Student: The target is xanthine phosphoribosyltransferase from Pseudomonadota: MHELDQRIRAEAVYLGDGIVKLDSFLNHRIDTLLMTQIGVELARLLIAAGASSVSTVLTAETSGIAPALTTAQALGVPMVFARKKRPATLAAECYQSSARSHTKGEIATLYVSTEFLSRDDRVVIVDDFLGTGETAEALLDLVEQSSATLCGIGYVIEKVYEHGRDHMRKIDAPIVSLARIDIDNEQVVLR

The starting binder is a nanobody, numbered sequentially rather than by an antibody scheme: QVQLQESGGGLVQAGGSLRLSCAASGSTSNINTMGWYRQAPGKEREFVAGITRLGVPSYADSVKGRFTISRDNAKNTVYLQMNSLKPEDTAVYYCAVRLWSRRGGLTFEASAVDYWGQGTQVTVSS

Co-folded model of the target and the binder:
């Protein structure tokens, strides 16, 4: 996606230790025109990769919500986001990601009400970054518990140096990304 | 209530082209997805192409690369450009509208369509 690549080249900030800051347009201040374009392009890539008859877009709060919302709008479907804490408003039963899926440090348990994800759903997962793939593993656990069909996974930014695509190589669904970034001489580069 | 009016069908030689149009009228503010289905004699109605309000198209495998769907939201009109037509494309083509989807956007199941057009005949001679 040309416009996204240009914005990454102009505005990405490398903070060291593999941390990339895109706060000026993606993660804190959102460029809404660009974010709409991101959603349209993710929808096009997912369909081209074989995601058919999608019923819902699934993400986790918080940074994934904006690209998931615009992708859902582009697909003409609702979106659902997993919560990091069991809120009081979730009085109904929830799917909950397993503690084993979050054994690597500070990853929170994820919750989705059973009202909004079921075996009749055909789901795409959308998130802003593909890092190691641990958030995707938690969301996949929720999809499995619900018996929904996974149709694809879409990312705005893939951090190729974190190898999340390889960690998810056994998933029987397409994994797409709009931009692939790497670190070279302490600088963000596009692949 | 939504009313759909198709136009542009007809008889064409194999390898030829046709452009279908469908104008929606009435209560059109909640239209999300517009598309085309077709039905050959003795067969079930099948999905051909659909397009969301943001302009994201989807195609049946049998028409990919030959057909192009487009949409004019200001006119509430959907178009189907059909190129490289084959005799197996012979069918009645139905305009279809989905309002806000409760369970899916670009579904291939006819049961999810909220409004149907009257249909327009497309005949491709060999």
């Amino acid at each position: 996606m040309h416009e996204l690549d240009q914005r990454i080249r102009a505005e990405a900030v490398y903070l060291g230790d593999g941390i990339v800051k895109l706060d000026s347009f993606l993660n804190h201040r959102i460029d809404t025109l660009l974010m709409t374009q991101i959603g349209v392009e993710l929808a096009r890539l997912l369909i081209a990769a074989g995601a058919s008859s999608v019923s819902t877009v699934l993400t986790a709060e918080t940074s994934g919500i904006a690209p998931a919302l615009t992708t859902a709008q582009a697909l003409g479907v609702p979106m659902v986001f997993a919560r990091k804490k069991r809120p009081a408003t979730l009085a109904a039963e929830c799917y909950q990601s397993s503690a084993r899926s979050h054994t690597k440090g500070e990853i929170a348990t994820l919750y989705v009400s059973t009202e909004f994800l079921s075996r009749d759903d055909r789901v795409v997962i959308v998130d802003d970054f593909l890092g190691t793939g641990e958030t995707a593993e938690a969301l996949l656990d929720l999809v499995e518990q619900s018996s929904a069909t996974l149709c694809g996974i879409g990312y705005v930014i893939e951090k190729v140096y974190e190898h999340g695509r390889d960690h998810m190589r056994k998933i029987d669904a397409p994994i797409v990304s709009l931009a692939r970034i790497d670190i070279d001489n302490e600088q963000v580069v596009l692949r | 209530q939504v009313q759909l009016q198709e136009s542009g069908g007809g008889l064409v030689q194999a390898g030829g082209s046709l452009r279908l149009s469908c104008a929606a009228s009435g209560s059109t503010s909640n239209i999300n997805t517009m598309g085309w289905y077709r039905q050959a004699p003795g067969k079930e109605r099948e999905f051909v192409a659909g397009i969301t309000r943001l302009g994201v198209p989807s195609y049946a495998d049998s028409v990919k690369g030959r057909f192009t769907i487009s949409r004019d939201n200001a006119k509430n009109t959907v178009y189907l450009q059909m190129n490289s037509l084959k005799p197996e494309d012979t069918a009645v083509y139905y305009c279809a509208v989905r309002l806000w989807s409760r369970r899916g956007g670009l579904t291939f199941e006819a049961s999810a369509v909220d409004y149907w057009g009257q249909g327009t005949q497309v005949t491709v001679s060999s």

Where do they meet?

Tutor: Every structure and binding outcome here is computed, not measured. In the binder's CDR2 loop, Leu54 and Val56 cover a helical target patch around Val40 and Ala74, while Thr52 and Gly55 make hydrogen bonds there. CDR1 and CDR3 reach neighboring target residues, including Gly76 and Val54.

Student: True or false: Thr52Ser would outperform the starting design.

Tutor: False, it is predicted to underperform. Binder Thr52 hydrogen-bonds to the target's Ala74 backbone and rests against Ala74 and Leu75. Serine keeps the hydroxyl but yields no reliable pose, so the methyl may matter in this setting.

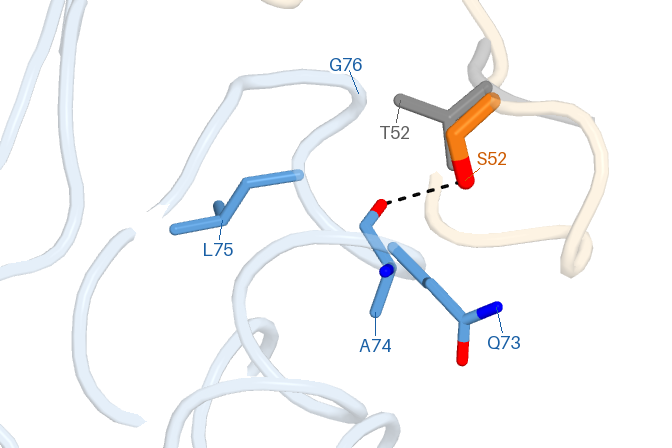
Thr52Ser near target Ala74 and Leu75, with the old side chain gray, the new one orange and target residues blue. The close-ups each come from a single predicted structure, whose polar contacts are dashed; the text follows the consensus of the predictions, so the two can differ.

Student: Should Phe108Thr be avoided?

Tutor: Not necessarily; it looks neutral in the prediction. In CDR3, Phe108 only grazes target Ser52 and Ser53. Threonine adds a backbone hydrogen bond to Ser53 without evident benefit, so the starting design remains the current lead.

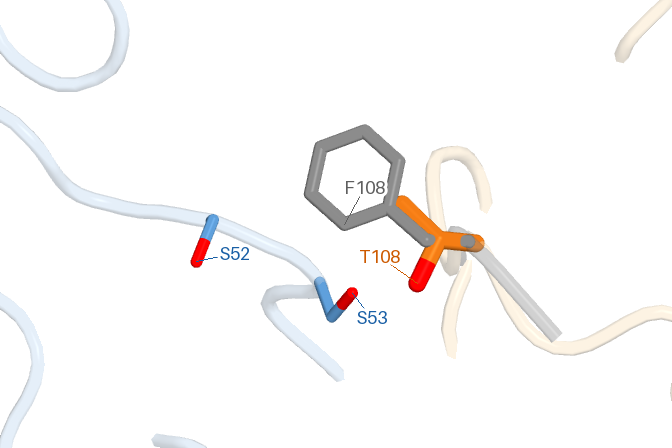
Phe108Thr beside target Ser52 and Ser53.

Student: With Leu54Ile, is binding tightened or loosened?

Tutor: Greatly loosened, the prediction suggests. Binder Leu54 nestles against target Val40, Gln73 and Ala74, whereas this candidate has no dependable placement. Isoleucine is similarly hydrophobic but branches nearer the backbone, so shape probably matters.

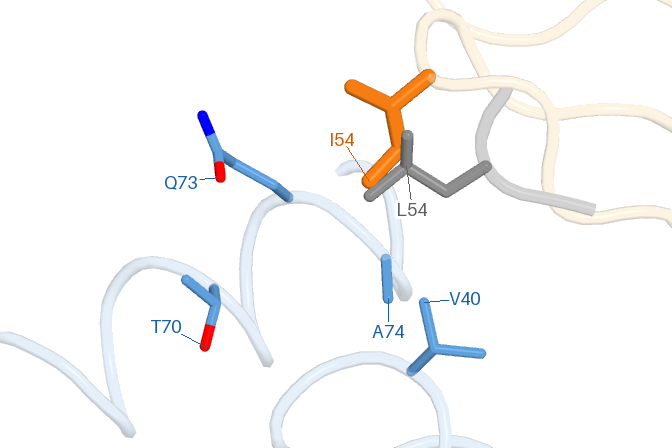
Leu54Ile among target Val40, Thr70, Gln73 and Ala74.

Student: Does Pro57Ala with Ser58Tyr give the target a stronger partner?

Tutor: Yes, a stronger predicted partner, and it becomes the current lead. Binder position 57 skims target Ile47 either way. Tyr58 goes beyond serine's light touch, packing against Ile47 and hydrogen-bonding to the target's Leu75 backbone. That reach may help, but neither mutation is isolated.

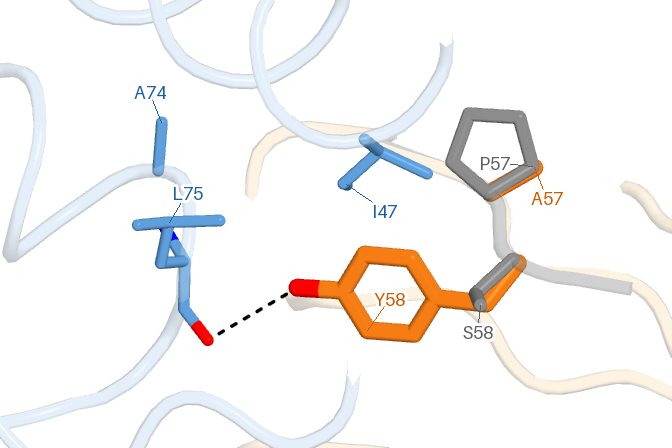
Pro57Ala and Ser58Tyr near target Ile47, Ala74 and Leu75.

Student: True or false: Leu54Asn with Gly105Phe would outperform the current lead.

Tutor: False, it is expected to do far worse. No convincing complex emerges. Polar asparagine may suit Leu54's hydrophobic seat poorly, or phenylalanine may crowd CDR3 where glycine brushes target Val54, Ser55 and Val77.

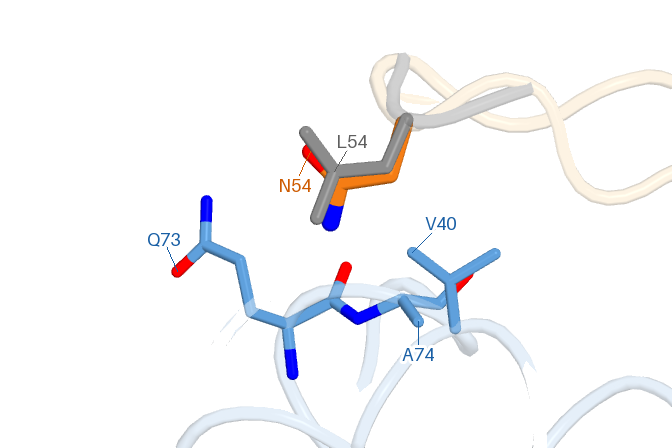
Leu54Asn, laid onto the earlier design's pose, near target Val40, Gln73 and Ala74.

Student: Should Val56Phe be avoided?

Tutor: Yes, predicted binding drops sharply. Binder Val56 fits against target Ala43, Arg44 and Ala74. With phenylalanine the pose is uncertain, perhaps because the ring is too large for that space.

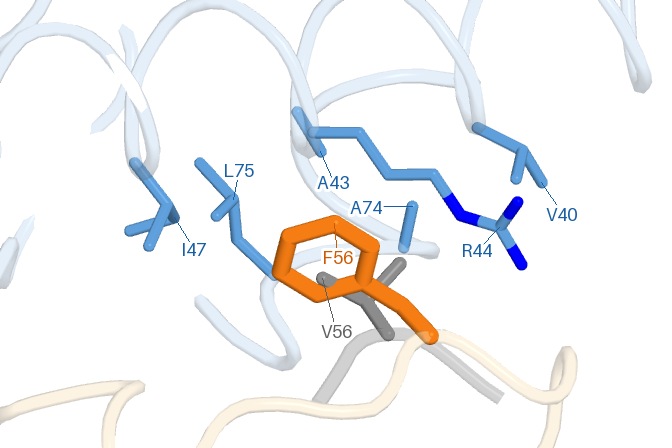
Val56Phe among target Ala43, Arg44, Ile47 and Ala74.

Student: With Thr52Leu and Leu106Val, is binding tightened or loosened?

Tutor: Loosened, by the look of the model. Lacking a hydroxyl, binder Leu52 loses the bond to target Ala74 and touches only Leu75. Binder position 106 trades packing against target Ser53 and Val54 for Ile47 contact and a backbone bond with Ser53. The pose shifts, and binder Val56 loses its Ala74 contact and Tyr58 its Leu75 bond, so the cost may be spread widely.

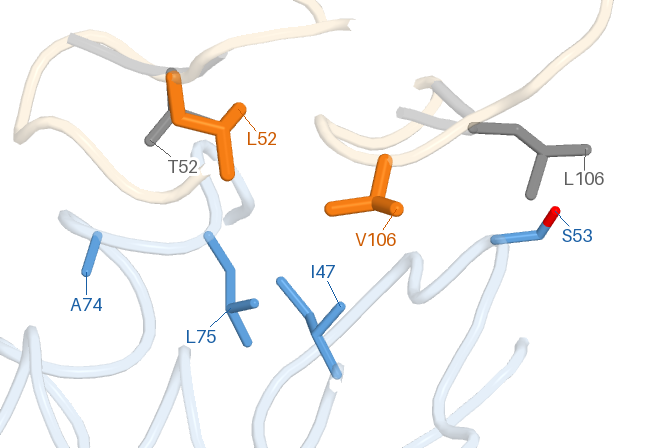
Thr52Leu and Leu106Val near target Ile47, Ser53, Ala74 and Leu75, with the old binder laid onto the new pose.

Student: Does Phe108Ser make a stronger partner than the current lead?

Tutor: No, an equivalent one as modeled, so it is not kept. In the current lead, Phe108 leans on target Ser52 and Ser53; serine scarcely reaches Ser53, and binder Tyr58 loses its bond to target Leu75. Those contacts seem dispensable.

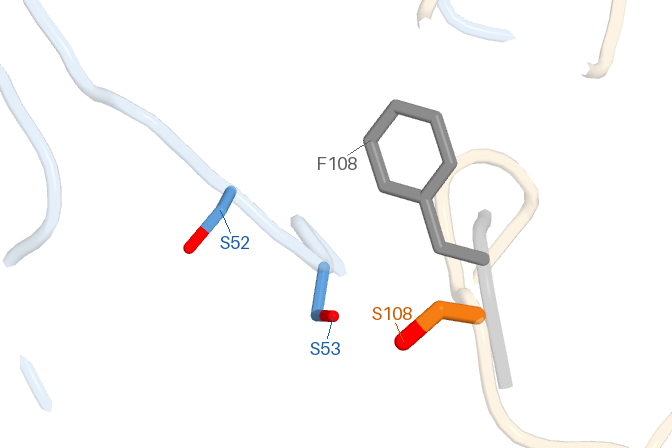
Phe108Ser beside target Ser52 and Ser53.

Student: True or false: Val56Ile with Phe108Leu would outperform the current lead.

Tutor: False, it is predicted to fall far behind, with no trustworthy pose. Since binder position 108 tolerates other substitutions, suspicion falls on isoleucine's extra carbon against target Ala43, Arg44 and Ala74, though the pair cannot prove it.

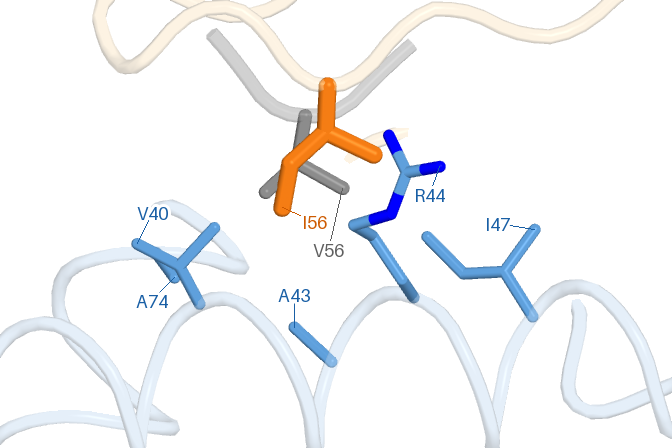
Val56Ile among target Val40, Ala43, Arg44 and Ala74.

Student: Should Leu54Tyr with Val56Ala be avoided?

Tutor: Yes, computed binding falls steeply, and the binder cannot be placed confidently. Both side chains covering the target's helical patch change: tyrosine may be too bulky, and alanine too small to fill valine's place.

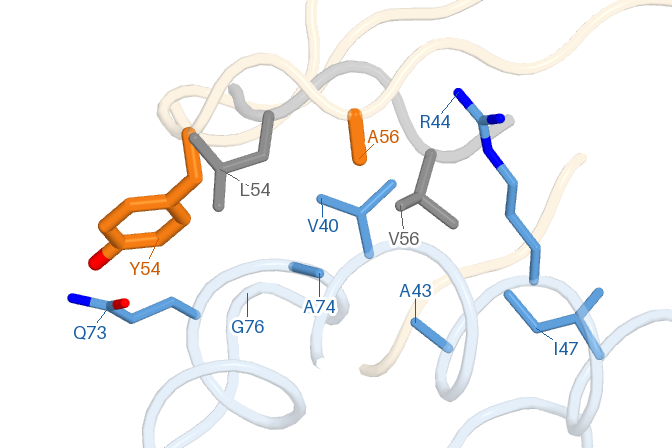
Leu54Tyr and Val56Ala near target Val40, Arg44, Gln73 and Ala74.

Student: With Arg103Lys and Gly105Arg, is binding tightened or loosened?

Tutor: Seemingly neither, in the prediction, so the current lead stays. Binder position 103 has no stable contact either way. Unlike glycine, Arg105 lies against target Ser53, Ser55 and Arg122 and bonds to the Asp120 backbone. Repulsion from Arg122 may offset this, as may binder Val56 losing target Ala43 and binder Tyr58 losing its hydrogen bond.

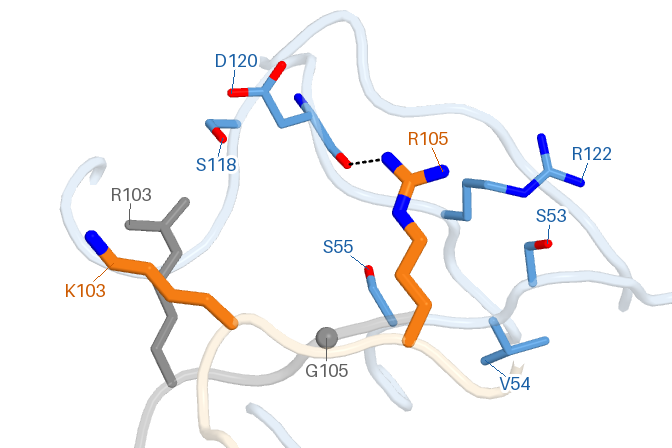
Arg103Lys and Gly105Arg near target Ser53, Ser55, Asp120 and Arg122.

Student: Would Tyr58Asp with Ala110Val give the target a stronger partner?

Tutor: Yes, a stronger one is predicted, and it becomes the current lead. Binder Asp58 still packs against target Ile47 but lacks tyrosine's bond to Leu75. CDR3 position 110 makes no lasting contact before or after. The contacts do not explain this gain, and neither mutation can claim it alone.

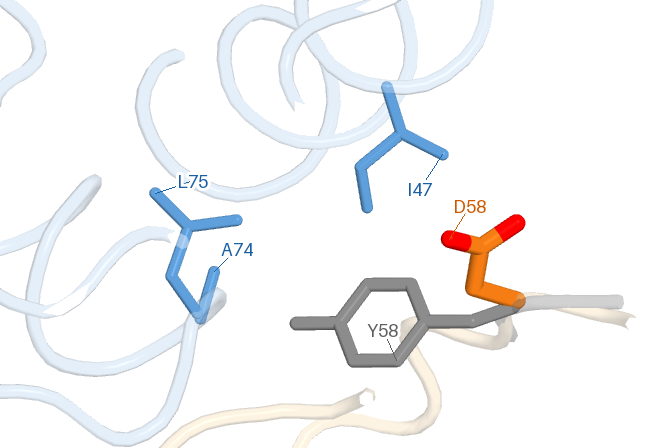
Tyr58Asp near target Ile47, Ala74 and Leu75.

Student: True or false: Leu54Phe with Gly105Val would outperform the current lead.

Tutor: False, it is expected to underperform. Binder Phe54 keeps target Gln73 and Ala74 but loses Val40. Binder Val105 just grazes target Ser55, giving up glycine's backbone bond with Gly76. Either loss could matter, even though binder Arg98 gains a bond to that same target glycine.

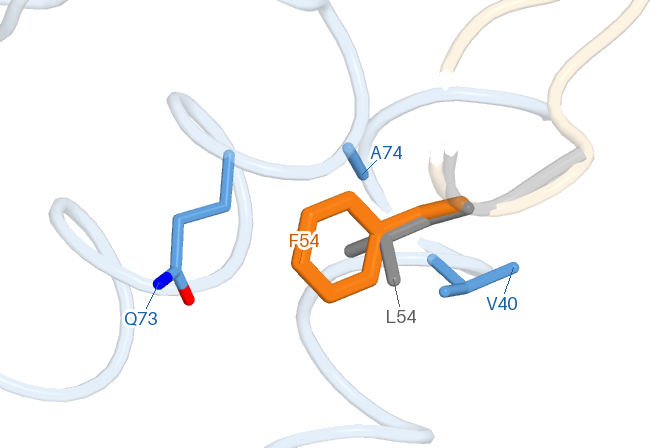
Leu54Phe beside target Val40, Gln73 and Ala74.

Student: Should Gly55Pro with Gly104Ser be avoided?

Tutor: Yes, modeled binding drops a long way. Contacts stay faint: binder position 55 brushes target Val40 as well as Arg44, while binder position 104 keeps target Gly76 but leaves Val54, Ser55 and Val77. That explains little; perhaps one or both loops need glycine's backbone freedom.

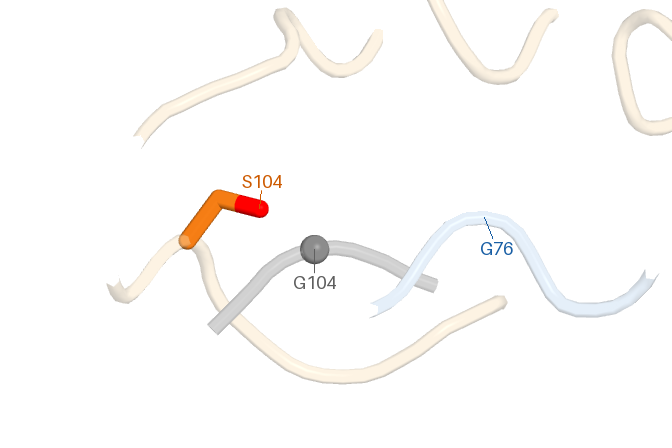
Gly104Ser beside target Gly76.

Student: With Thr52Ser on the current lead, is binding tightened or loosened?

Tutor: Tightened, according to the prediction, and the mutation is kept. Binder Ser52 retains the bond to the target's Ala74 backbone while shedding threonine's packing. Binder Leu106 now rests on target Leu75, and binder Thr107 bonds to target Ser53, so the smaller residue may let CDR3 settle. The same mutation hurts the starting design, which suggests it depends on the changes at binder positions 57, 58 or 110.

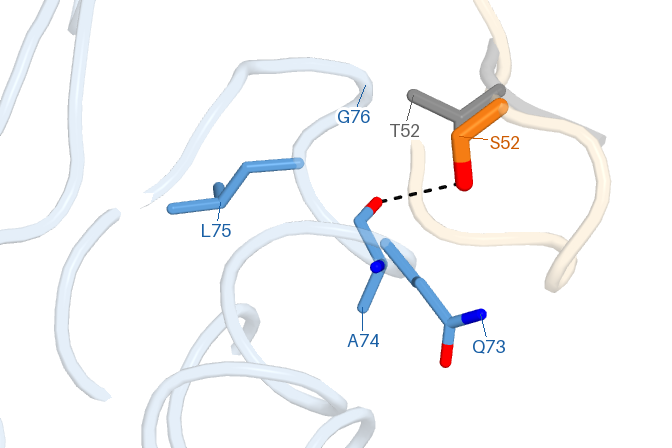
Thr52Ser near target Gln73, Ala74, Leu75 and Gly76.

Student: Does Asp58Lys give the target a stronger partner?

Tutor: No, a much weaker one is predicted. Binder Asp58 now only skims target Ile47, yet lysine leaves no credible pose. A positive charge may be unwelcome near the target's Arg44, but the contacts do not establish that.

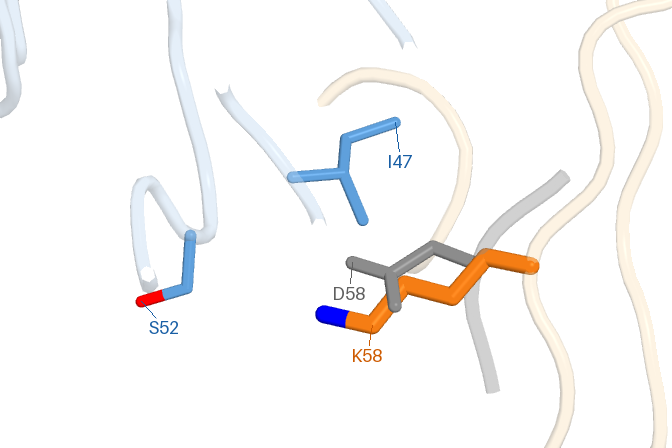
Asp58Lys near target Ile47 and Ser52.

Student: Which candidate is best overall?

Tutor: The one carrying Thr52Ser, Pro57Ala, Ser58Asp and Ala110Val. Its predicted binding is far better than the starting design's, with moderate confidence in the interface. Its sequence is: QVQLQESGGGLVQAGGSLRLSCAASGSTSNINTMGWYRQAPGKEREFVAGISRLGVADYADSVKGRFTISRDNAKNTVYLQMNSLKPEDTAVYYCAVRLWSRRGGLTFEVSAVDYWGQGTQVTVSS

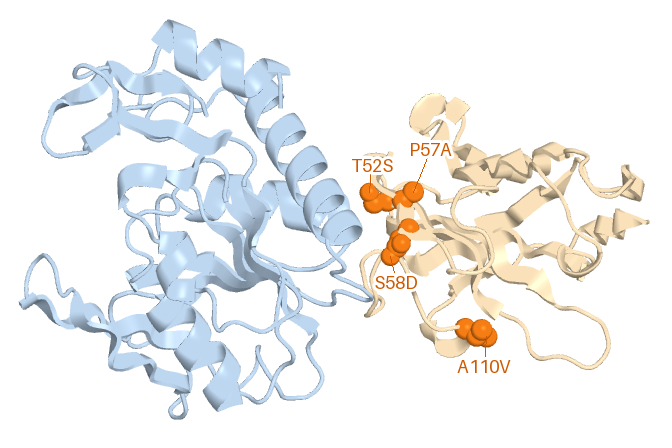
The whole final complex, with the target pale blue, the binder pale orange and side chains that differ from the start as orange spheres.

Student: What does this target want from a binder?

Tutor: The predictions favor closely fitted aliphatic side chains in CDR2: Leu54 against target Val40, Gln73 and Ala74, and Val56 against target Val40, Ala43, Arg44 and Ala74. Around them, the binder hydrogen-bonds to the target's backbone, from Ser52 to Ala74, Asn32 and Arg98 to Gly76, and Arg103 to Asp120. Binder Leu106 covers target Leu75, while binder Gly55 and Thr107 bond to target Arg44 and Ser53, respectively.

On the binder, they favor a small hydroxyl residue at 52, serine or threonine depending on the surrounding sequence. Tyrosine and aspartate at 58 both appear in improved candidates, and 108 tolerates small polar residues. They argue against lysine at 58, reshaping Leu54 or Val56, and replacing Gly55 and Gly104 together with proline and serine.